Interviewer: How does an antibody cover a helical surface where exposed hydrophobic side chains lie among charged ones? That is the problem at this site on bacterial 4a-hydroxytetrahydrobiopterin dehydratase.

The target is: MWAEDNGKLKKTFEFKDFQEAFGFMTRIAFIAEAHNHHPNWSNVYNKVFIELTTHDAGNTVTEKDRKLAQAIDNI

The starting antibody Fv is: VH: QVQLVQSGAEVKKPGASVKVSCKAFGYTSDFYLIHWVRQAPGQGLEWVGWIFPNLDAARYAQKFQGRVTMTRDTSISTAYMELSRLRSDDTAVYYCAREPLKKRYGFDSWGQGTMVTVSS VL: DIQMTQSPSSVSASVGDRVTIACQASQYIFSALNWYQQRPGKAPQLLIYKASTLQSGVPSRFSGSGSGTDFTLTINSLQPEDFATYYCQQGLILLPTFGGGTKLEIK

Predicted complex (target, then binder):
Amino acid sequence: MWAEDNGKLKKTFEFKDFQEAFGFMTRIAFIAEAHNHHPNWSNVYNKVFIELTTHDAGNTVTEKDRKLAQAIDNI
Amino acid sequence: QVQLVQSGAEVKKPGASVKVSCKAFGYTSDFYLIHWVRQAPGQGLEWVGWIFPNLDAARYAQKFQGRVTMTRDTSISTAYMELSRLRSDDTAVYYCAREPLKKRYGFDSWGQGTMVTVSS
Amino acid sequence: DIQMTQSPSSVSASVGDRVTIACQASQYIFSALNWYQQRPGKAPQLLIYKASTLQSGVPSRFSGSGSGTDFTLTINSLQPEDFATYYCQQGLILLPTFGGGTKLEIK
Repeated sequence: MWAEDNGKLKKTFEFKDFQEAFGFMTRIAFIAEAHNHHPNWSNVYNKVFIELTTHDAGNTVTEKDRKLAQAIDNI
Repeated sequence: QVQLVQSGAEVKKPGASVKVSCKAFGYTSDFYLIHWVRQAPGQGLEWVGWIFPNLDAARYAQKFQGRVTMTRDTSISTAYMELSRLRSDDTAVYYCAREPLKKRYGFDSWGQGTMVTVSS
Repeated sequence: DIQMTQSPSSVSASVGDRVTIACQASQYIFSALNWYQQRPGKAPQLLIYKASTLQSGVPSRFSGSGSGTDFTLTINSLQPEDFATYYCQQGLILLPTFGGGTKLEIK
């Protein structure tokens, strides 16, 4: 479940190993680029930490963030 | 089980455009990409692009950038590929194929193909 | 782009034979490799994904192996319906690329 905190949507994902985490991230990267809306994220081994916000809306959560979050949940 | 049914064969002259449709039957709320892949007579498979219907987001192979547009009408579970400024080497069978977004399952369903013939 | 090189381009074999087809990626792709079968006049069909996982309904005589850059499709005890063209495809990035294909013909 995405937590909404201080103008950001935040979620941590955990995978079996690094290969699965990296595969997850690569799919997100291409979809984010095609959607022209990108996450702030980091990865440590099998964990991926994702934050979503819309900078040009004053660093708030918008529908672009919610749609990308929904897509990410289904990767 | 998803089935993809494509529009019928097209014969076009050079310089024209073609729009091929791909309708999904058995559609669920699952998230997936629709890829378009072409195959010229006697040749291998060539990726044209994909559309992610949920975000109306698309990515095209560099070779087709500027000539191809991929769209969708989610109300009828249909994806479209339009290729403009056709030339004879665009003659091919054009397939749509589904790739589930989750778990990298490959292209697990393919349409029957649409023959597009470009001739003078 | 990640280039996929298949070998051989064609192979002749008899029913009952064991056939091996190779696919090499130009970059490391982990196990993100899919195999497709295309019978003459038909659309391709997924056989194997993630290098070694059989798609539902695919006979166990098909197997896939490899990781990194070198991958193999093996067909044990070839059947008449297996005479087709086989393609590998990398699925690491959402810019898919296919191998050139391997045509398996009846000897």

Designer: It has to bury the greasy groups while leaving the charges a partner or access to water. Every structure and outcome in this ranked series is a model's prediction, presumably a sensible guess, but never a measurement. Numbering is sequential along each chain. Antibody residues are marked heavy or light, and the rest are the target's. Each trial is compared with the parent sequence, the best design so far.

Interviewer: Take heavy F31L, in CDR-H1. The phenylalanine lies against Q70, A71 and N74.

Designer: It ranks worse. The model cannot place this variant reliably, but leucine may cover that stretch of helix less well than a flat ring.

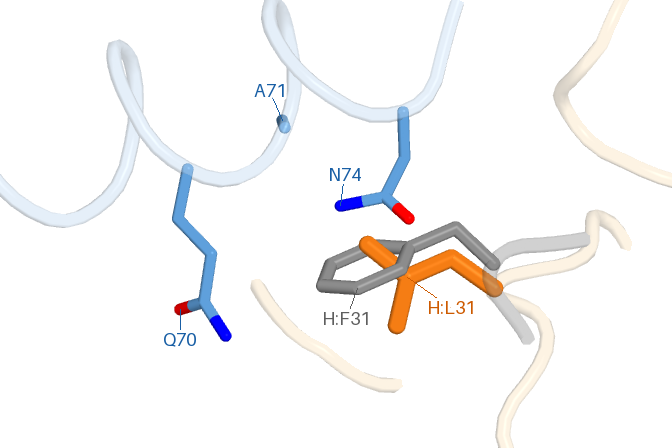
Heavy F31L beside Q70, A71 and N74, with the old side chain gray, the new one orange and target residues blue. Throughout, dashed lines are the polar contacts of just the one model drawn; only those that persist from model to model count as bonds in the text.

Interviewer: What about heavy A57K with heavy R59L, in CDR-H2? The alanine touches A34 and H35, and the arginine F30.

Designer: That is a large predicted loss, with no dependable pose. Lysine may crowd the helix, or leucine may replace arginine poorly, but the two edits cannot be separated.

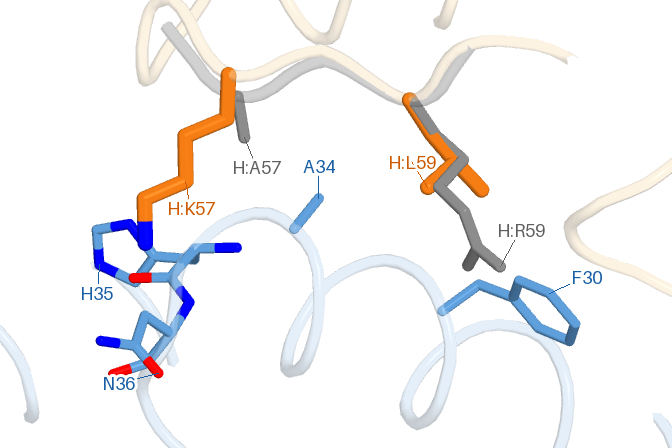
Heavy A57K and heavy R59L, overlaid on the parent's pose near F30, A34 and H35.

Interviewer: Heavy F52K changes a CDR-H2 ring that rests on I31 and A71.

Designer: Predicted binding is sharply reduced. The geometry is uncertain, though a charge would probably pay to shed water beside those nonpolar residues.

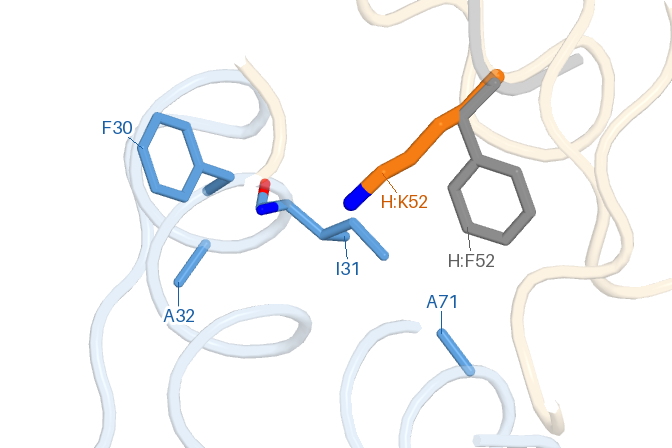
Heavy F52K, overlaid on the parent's pose near I31 and A71.

Interviewer: And heavy L55F with heavy P100A? The leucine meets H35 and K67, while the proline's backbone, in CDR-H3, hydrogen-bonds to R27.

Designer: The pair ranks worse and gives no trustworthy structure. Extra bulk or a looser loop could be responsible.

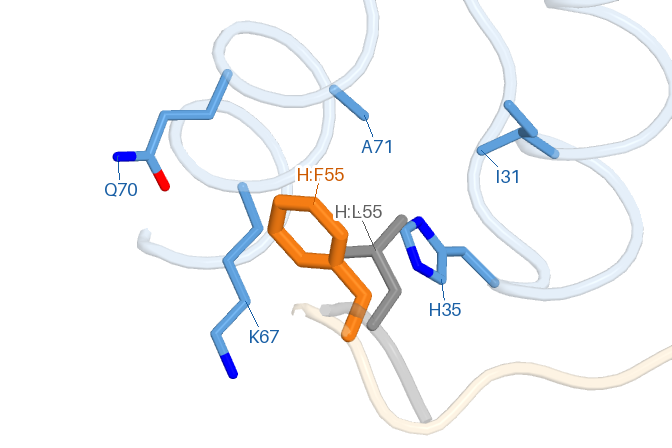
Heavy L55F with H35, K67 and A71.

Interviewer: Light L94D puts an acid in CDR-L3, where leucine contacts R27 and F30.

Designer: It is predicted to destabilize the complex greatly. No clear pose emerges, but any attraction to R27 presumably fails to repay the loss of hydrophobic cover on F30.

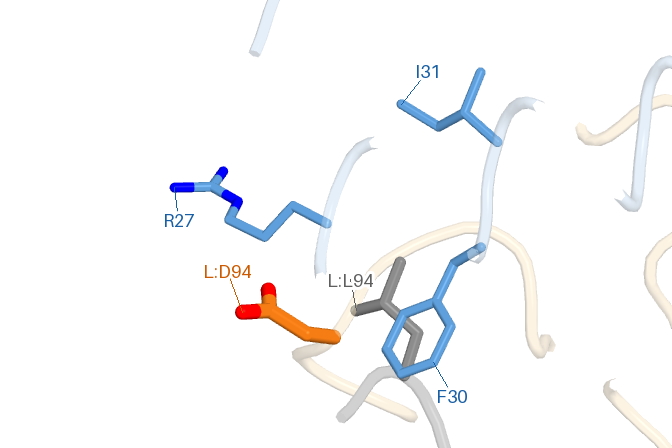
Light L94D with R27, F30 and I31.

Interviewer: Heavy P100E replaces that proline whose backbone bonds to R27. How does it fare?

Designer: It brings a predicted gain and joins the parent sequence. The glutamate itself makes no lasting target contact. Elsewhere, heavy L55 reaches A71 and heavy K102 hydrogen-bonds to the D73 backbone, while heavy E99 loses its salt bridge to R27. The benefit looks indirect, perhaps through loop shape or charge.

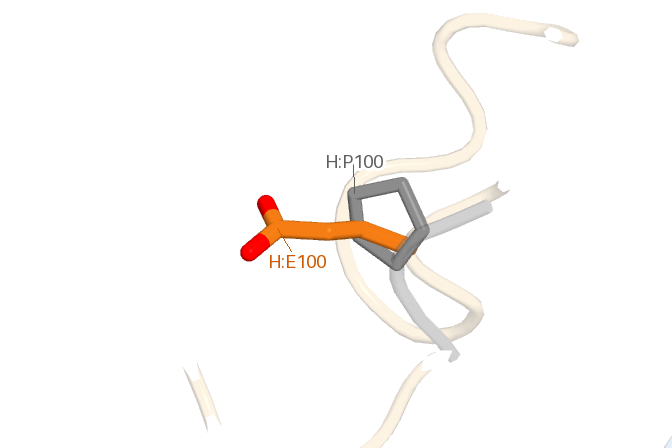
Heavy P100E, with no target residue near enough to draw.

Interviewer: Consider heavy W50M with heavy R104W. The tryptophan spans F30, I31 and A34. The arginine forms a salt bridge with E20 and lies against R27, despite their like charges.

Designer: This ranks far worse, and its placement is unresolved. Giving up both a broad ring and a charge pair probably outweighs any relief from repulsion.

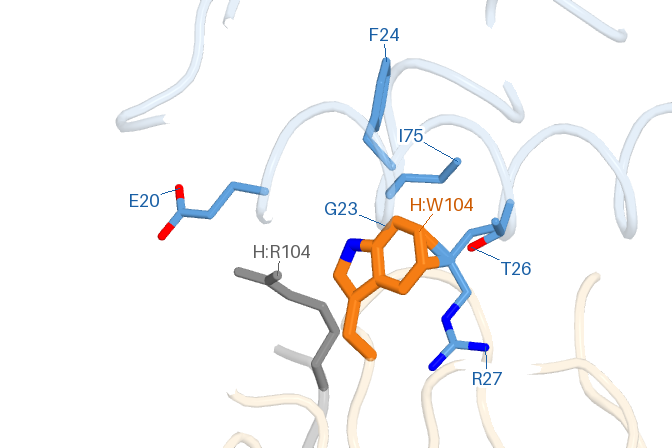
Heavy R104W with E20, G23 and R27.

Interviewer: What of heavy F31S? In this parent sequence, the ring touches A71 and N74.

Designer: It is predicted to diminish binding greatly. Serine keeps only N74, and heavy K102 loses its D73 bond and I75 contact. Serine seems too small to span this surface.

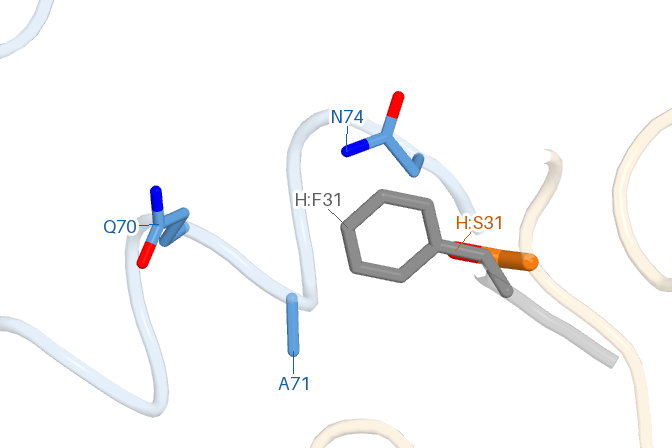
Heavy F31S with Q70, A71 and N74.

Interviewer: Heavy N54L comes with light F30T. The asparagine only grazes A71, and the CDR-L1 phenylalanine sits on Q19 and F22.

Designer: The predicted loss is large, with no reliable pose. Removing the ring beside F22 is a plausible cause, but the heavy edit may contribute.

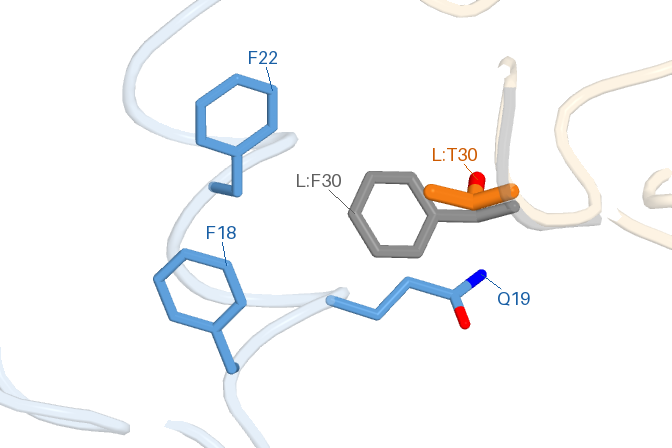
Light F30T, overlaid on the parent's pose near F18, Q19 and F22.

Interviewer: How about heavy F52L with heavy A58T? The ring bridges I31 and A71, and the alanine just brushes A34.

Designer: They rank far worse. Leucine keeps I31 but misses A71, and threonine stays marginal. Heavy E99 regains its R27 salt bridge, but heavy A57 loses H35, and heavy K102 loses D73 and I75. The ring may be needed to seat the antibody across both helices.

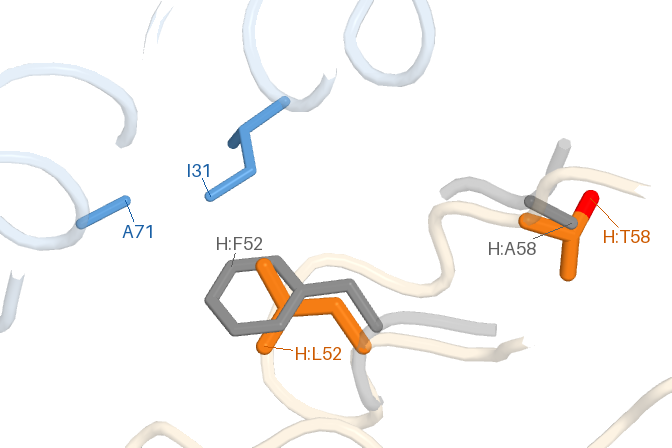
Heavy F52L and heavy A58T with I31 and A71.

Interviewer: Light A32Y and light G91A enlarge two residues that have no consistent target contact.

Designer: Together they are predicted to boost binding, and both enter the parent sequence. The tyrosine lies against Q19 and G23 and hydrogen-bonds to the Q19 backbone, while the new alanine makes no steady contact. Light F30 also reaches F18, light K50 pairs with E20, and the heavy L101 backbone bonds to R27. Having no side chain, G23 probably leaves room for a ring, though neither edit is tested alone.

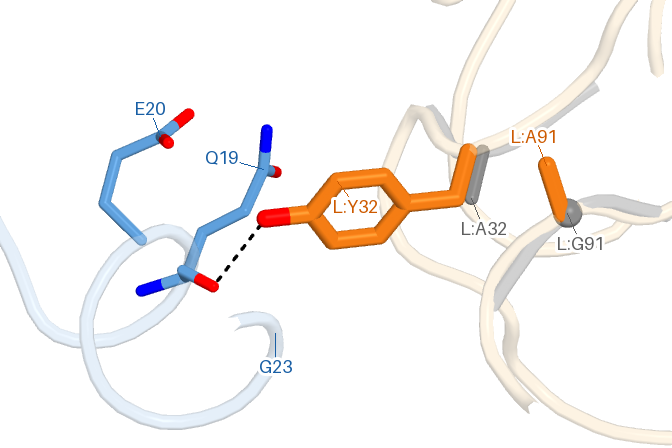
Light A32Y and light G91A with Q19, E20 and G23.

Interviewer: Now take heavy F31Y with heavy A58T. The ring currently covers Q70, A71 and N74, and the alanine skims A34.

Designer: Predicted binding is essentially unchanged, so the parent sequence stays. Both positions keep their contacts, suggesting that either ring serves. Since heavy A58T is tolerated here, heavy F52L is the likelier cause of the earlier pair's loss.

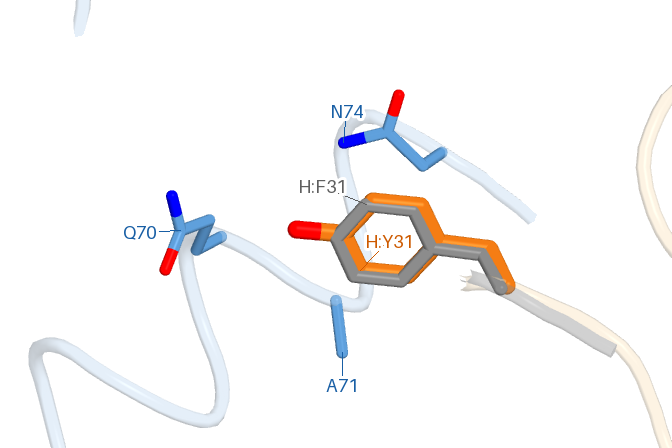
Heavy F31Y with Q70, A71 and N74.

Interviewer: Light K50Y, in CDR-L2, replaces the lysine paired with E20.

Designer: It ranks about level and is not kept. Tyrosine hydrogen-bonds to Q19, while the salt bridge and the heavy L101 bond to R27 disappear. The new contact may roughly compensate.

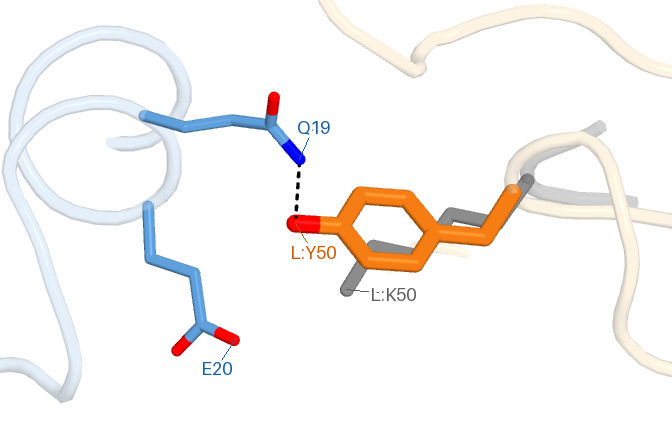
Light K50Y with Q19 and E20.

Interviewer: What happens with heavy A57L and heavy E100R? The alanine sits against A34 and H35, and the glutamate has no regular target partner.

Designer: Predicted binding falls steeply. Leucine keeps the same neighbors and arginine finds none, but heavy F31 loses A71, heavy L55 loses H35 and heavy K102 loses N74. Bulk may push the heavy chain outward, or the reversed charge may disturb an already basic CDR-H3.

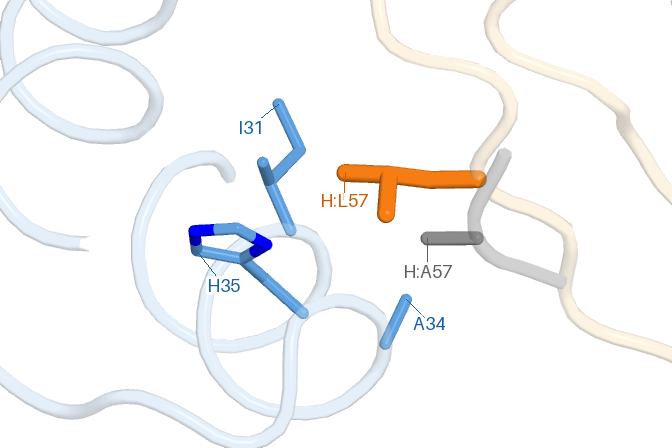
Heavy A57L with I31, A34 and H35.

Interviewer: Heavy R59D is paired with light I93T. Both original residues touch F30, and the isoleucine also meets T26.

Designer: The result is a large predicted loss without a settled pose. Both edits shorten side chains around F30 and bring oxygen atoms in, which probably suits its nonpolar ring poorly.

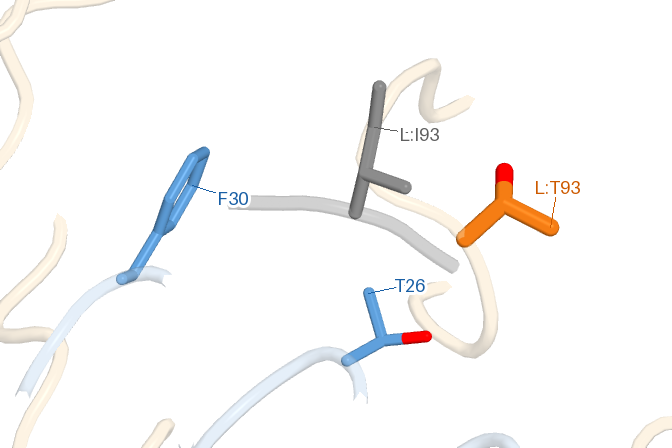
Light I93T with T26 and F30.

Interviewer: And heavy F31Q, at the ring over Q70, A71 and N74?

Designer: It ranks far worse. Glutamine holds only N74, as serine does, so a longer polar side chain apparently cannot stand in for an aromatic face.

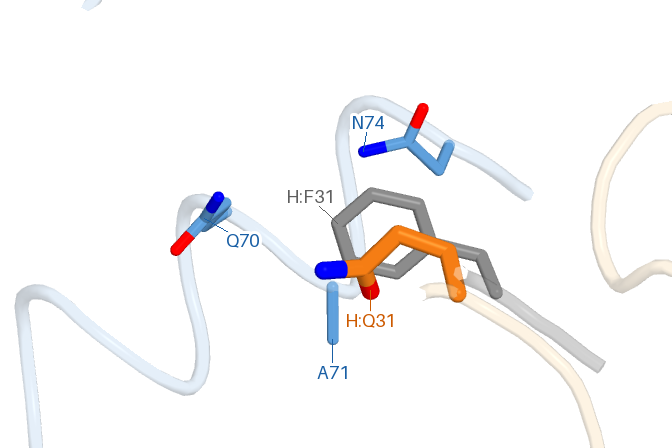
Heavy F31Q with Q70, A71 and N74.

Interviewer: Light S31H changes a CDR-L1 serine that hardly reaches Q19.

Designer: Predicted binding is about the same, and the parent sequence stands. Histidine rests on Q19 and hydrogen-bonds to Q19 and E20, with a further bond from its backbone to Q19, while heavy L101 loses its R27 bond. Exposed hydrogen bonds may do little more than replace those to water.

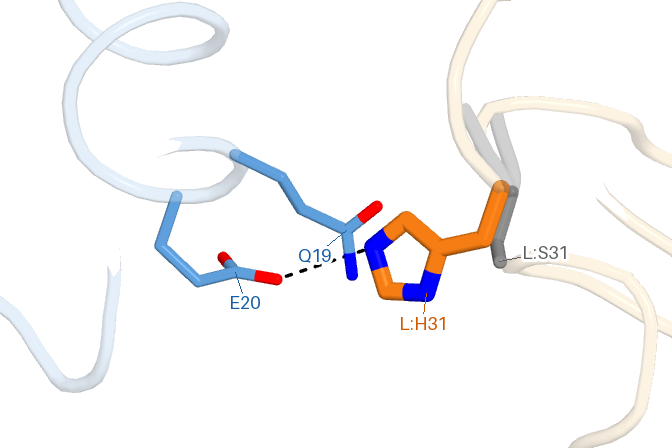
Light S31H with Q19 and E20.

Interviewer: Which design is best overall?

Designer: The one carrying heavy P100E, light A32Y and light G91A. It ranks far better than the start, with a confidently predicted interface.

Its sequence is: VH: QVQLVQSGAEVKKPGASVKVSCKAFGYTSDFYLIHWVRQAPGQGLEWVGWIFPNLDAARYAQKFQGRVTMTRDTSISTAYMELSRLRSDDTAVYYCAREELKKRYGFDSWGQGTMVTVSS VL: DIQMTQSPSSVSASVGDRVTIACQASQYIFSYLNWYQQRPGKAPQLLIYKASTLQSGVPSRFSGSGSGTDFTLTINSLQPEDFATYYCQQALILLPTFGGGTKLEIK

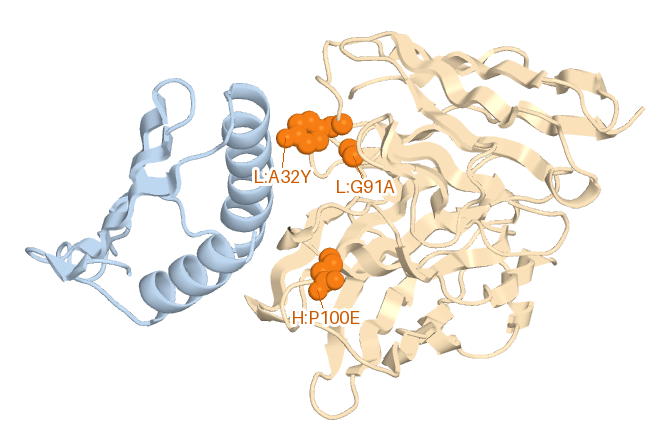
The final complex, with the target pale blue, the antibody pale orange and side chains that differ from the start as orange spheres.

Interviewer: So what does this target want from a binder?

Designer: The predictions favor hydrophobic cover over F30 and I31, supplied by heavy W50, light I93, light L94 and light L95, with heavy R59 alongside. They favor a ring at heavy 52 to bridge I31 and A71, and phenylalanine or tyrosine at heavy 31. Around Q19, F22 and G23, the preferred design uses the rings of light F30 and light Y32, the latter accompanied by light A91. Heavy R104 pairs with E20, and the heavy L101 backbone meets R27. Glutamate is preferred to proline at heavy 100, and heavy 57 is probably best left small, though that evidence comes from paired edits.

The predictions argue against charges on the hydrophobic patch, as with lysine at heavy 52 or aspartate at light 94, and against trading the contacting rings for smaller or polar side chains. New hydrogen bonds from light 31 or light 50 bring no clear predicted gain, so close nonpolar packing comes first.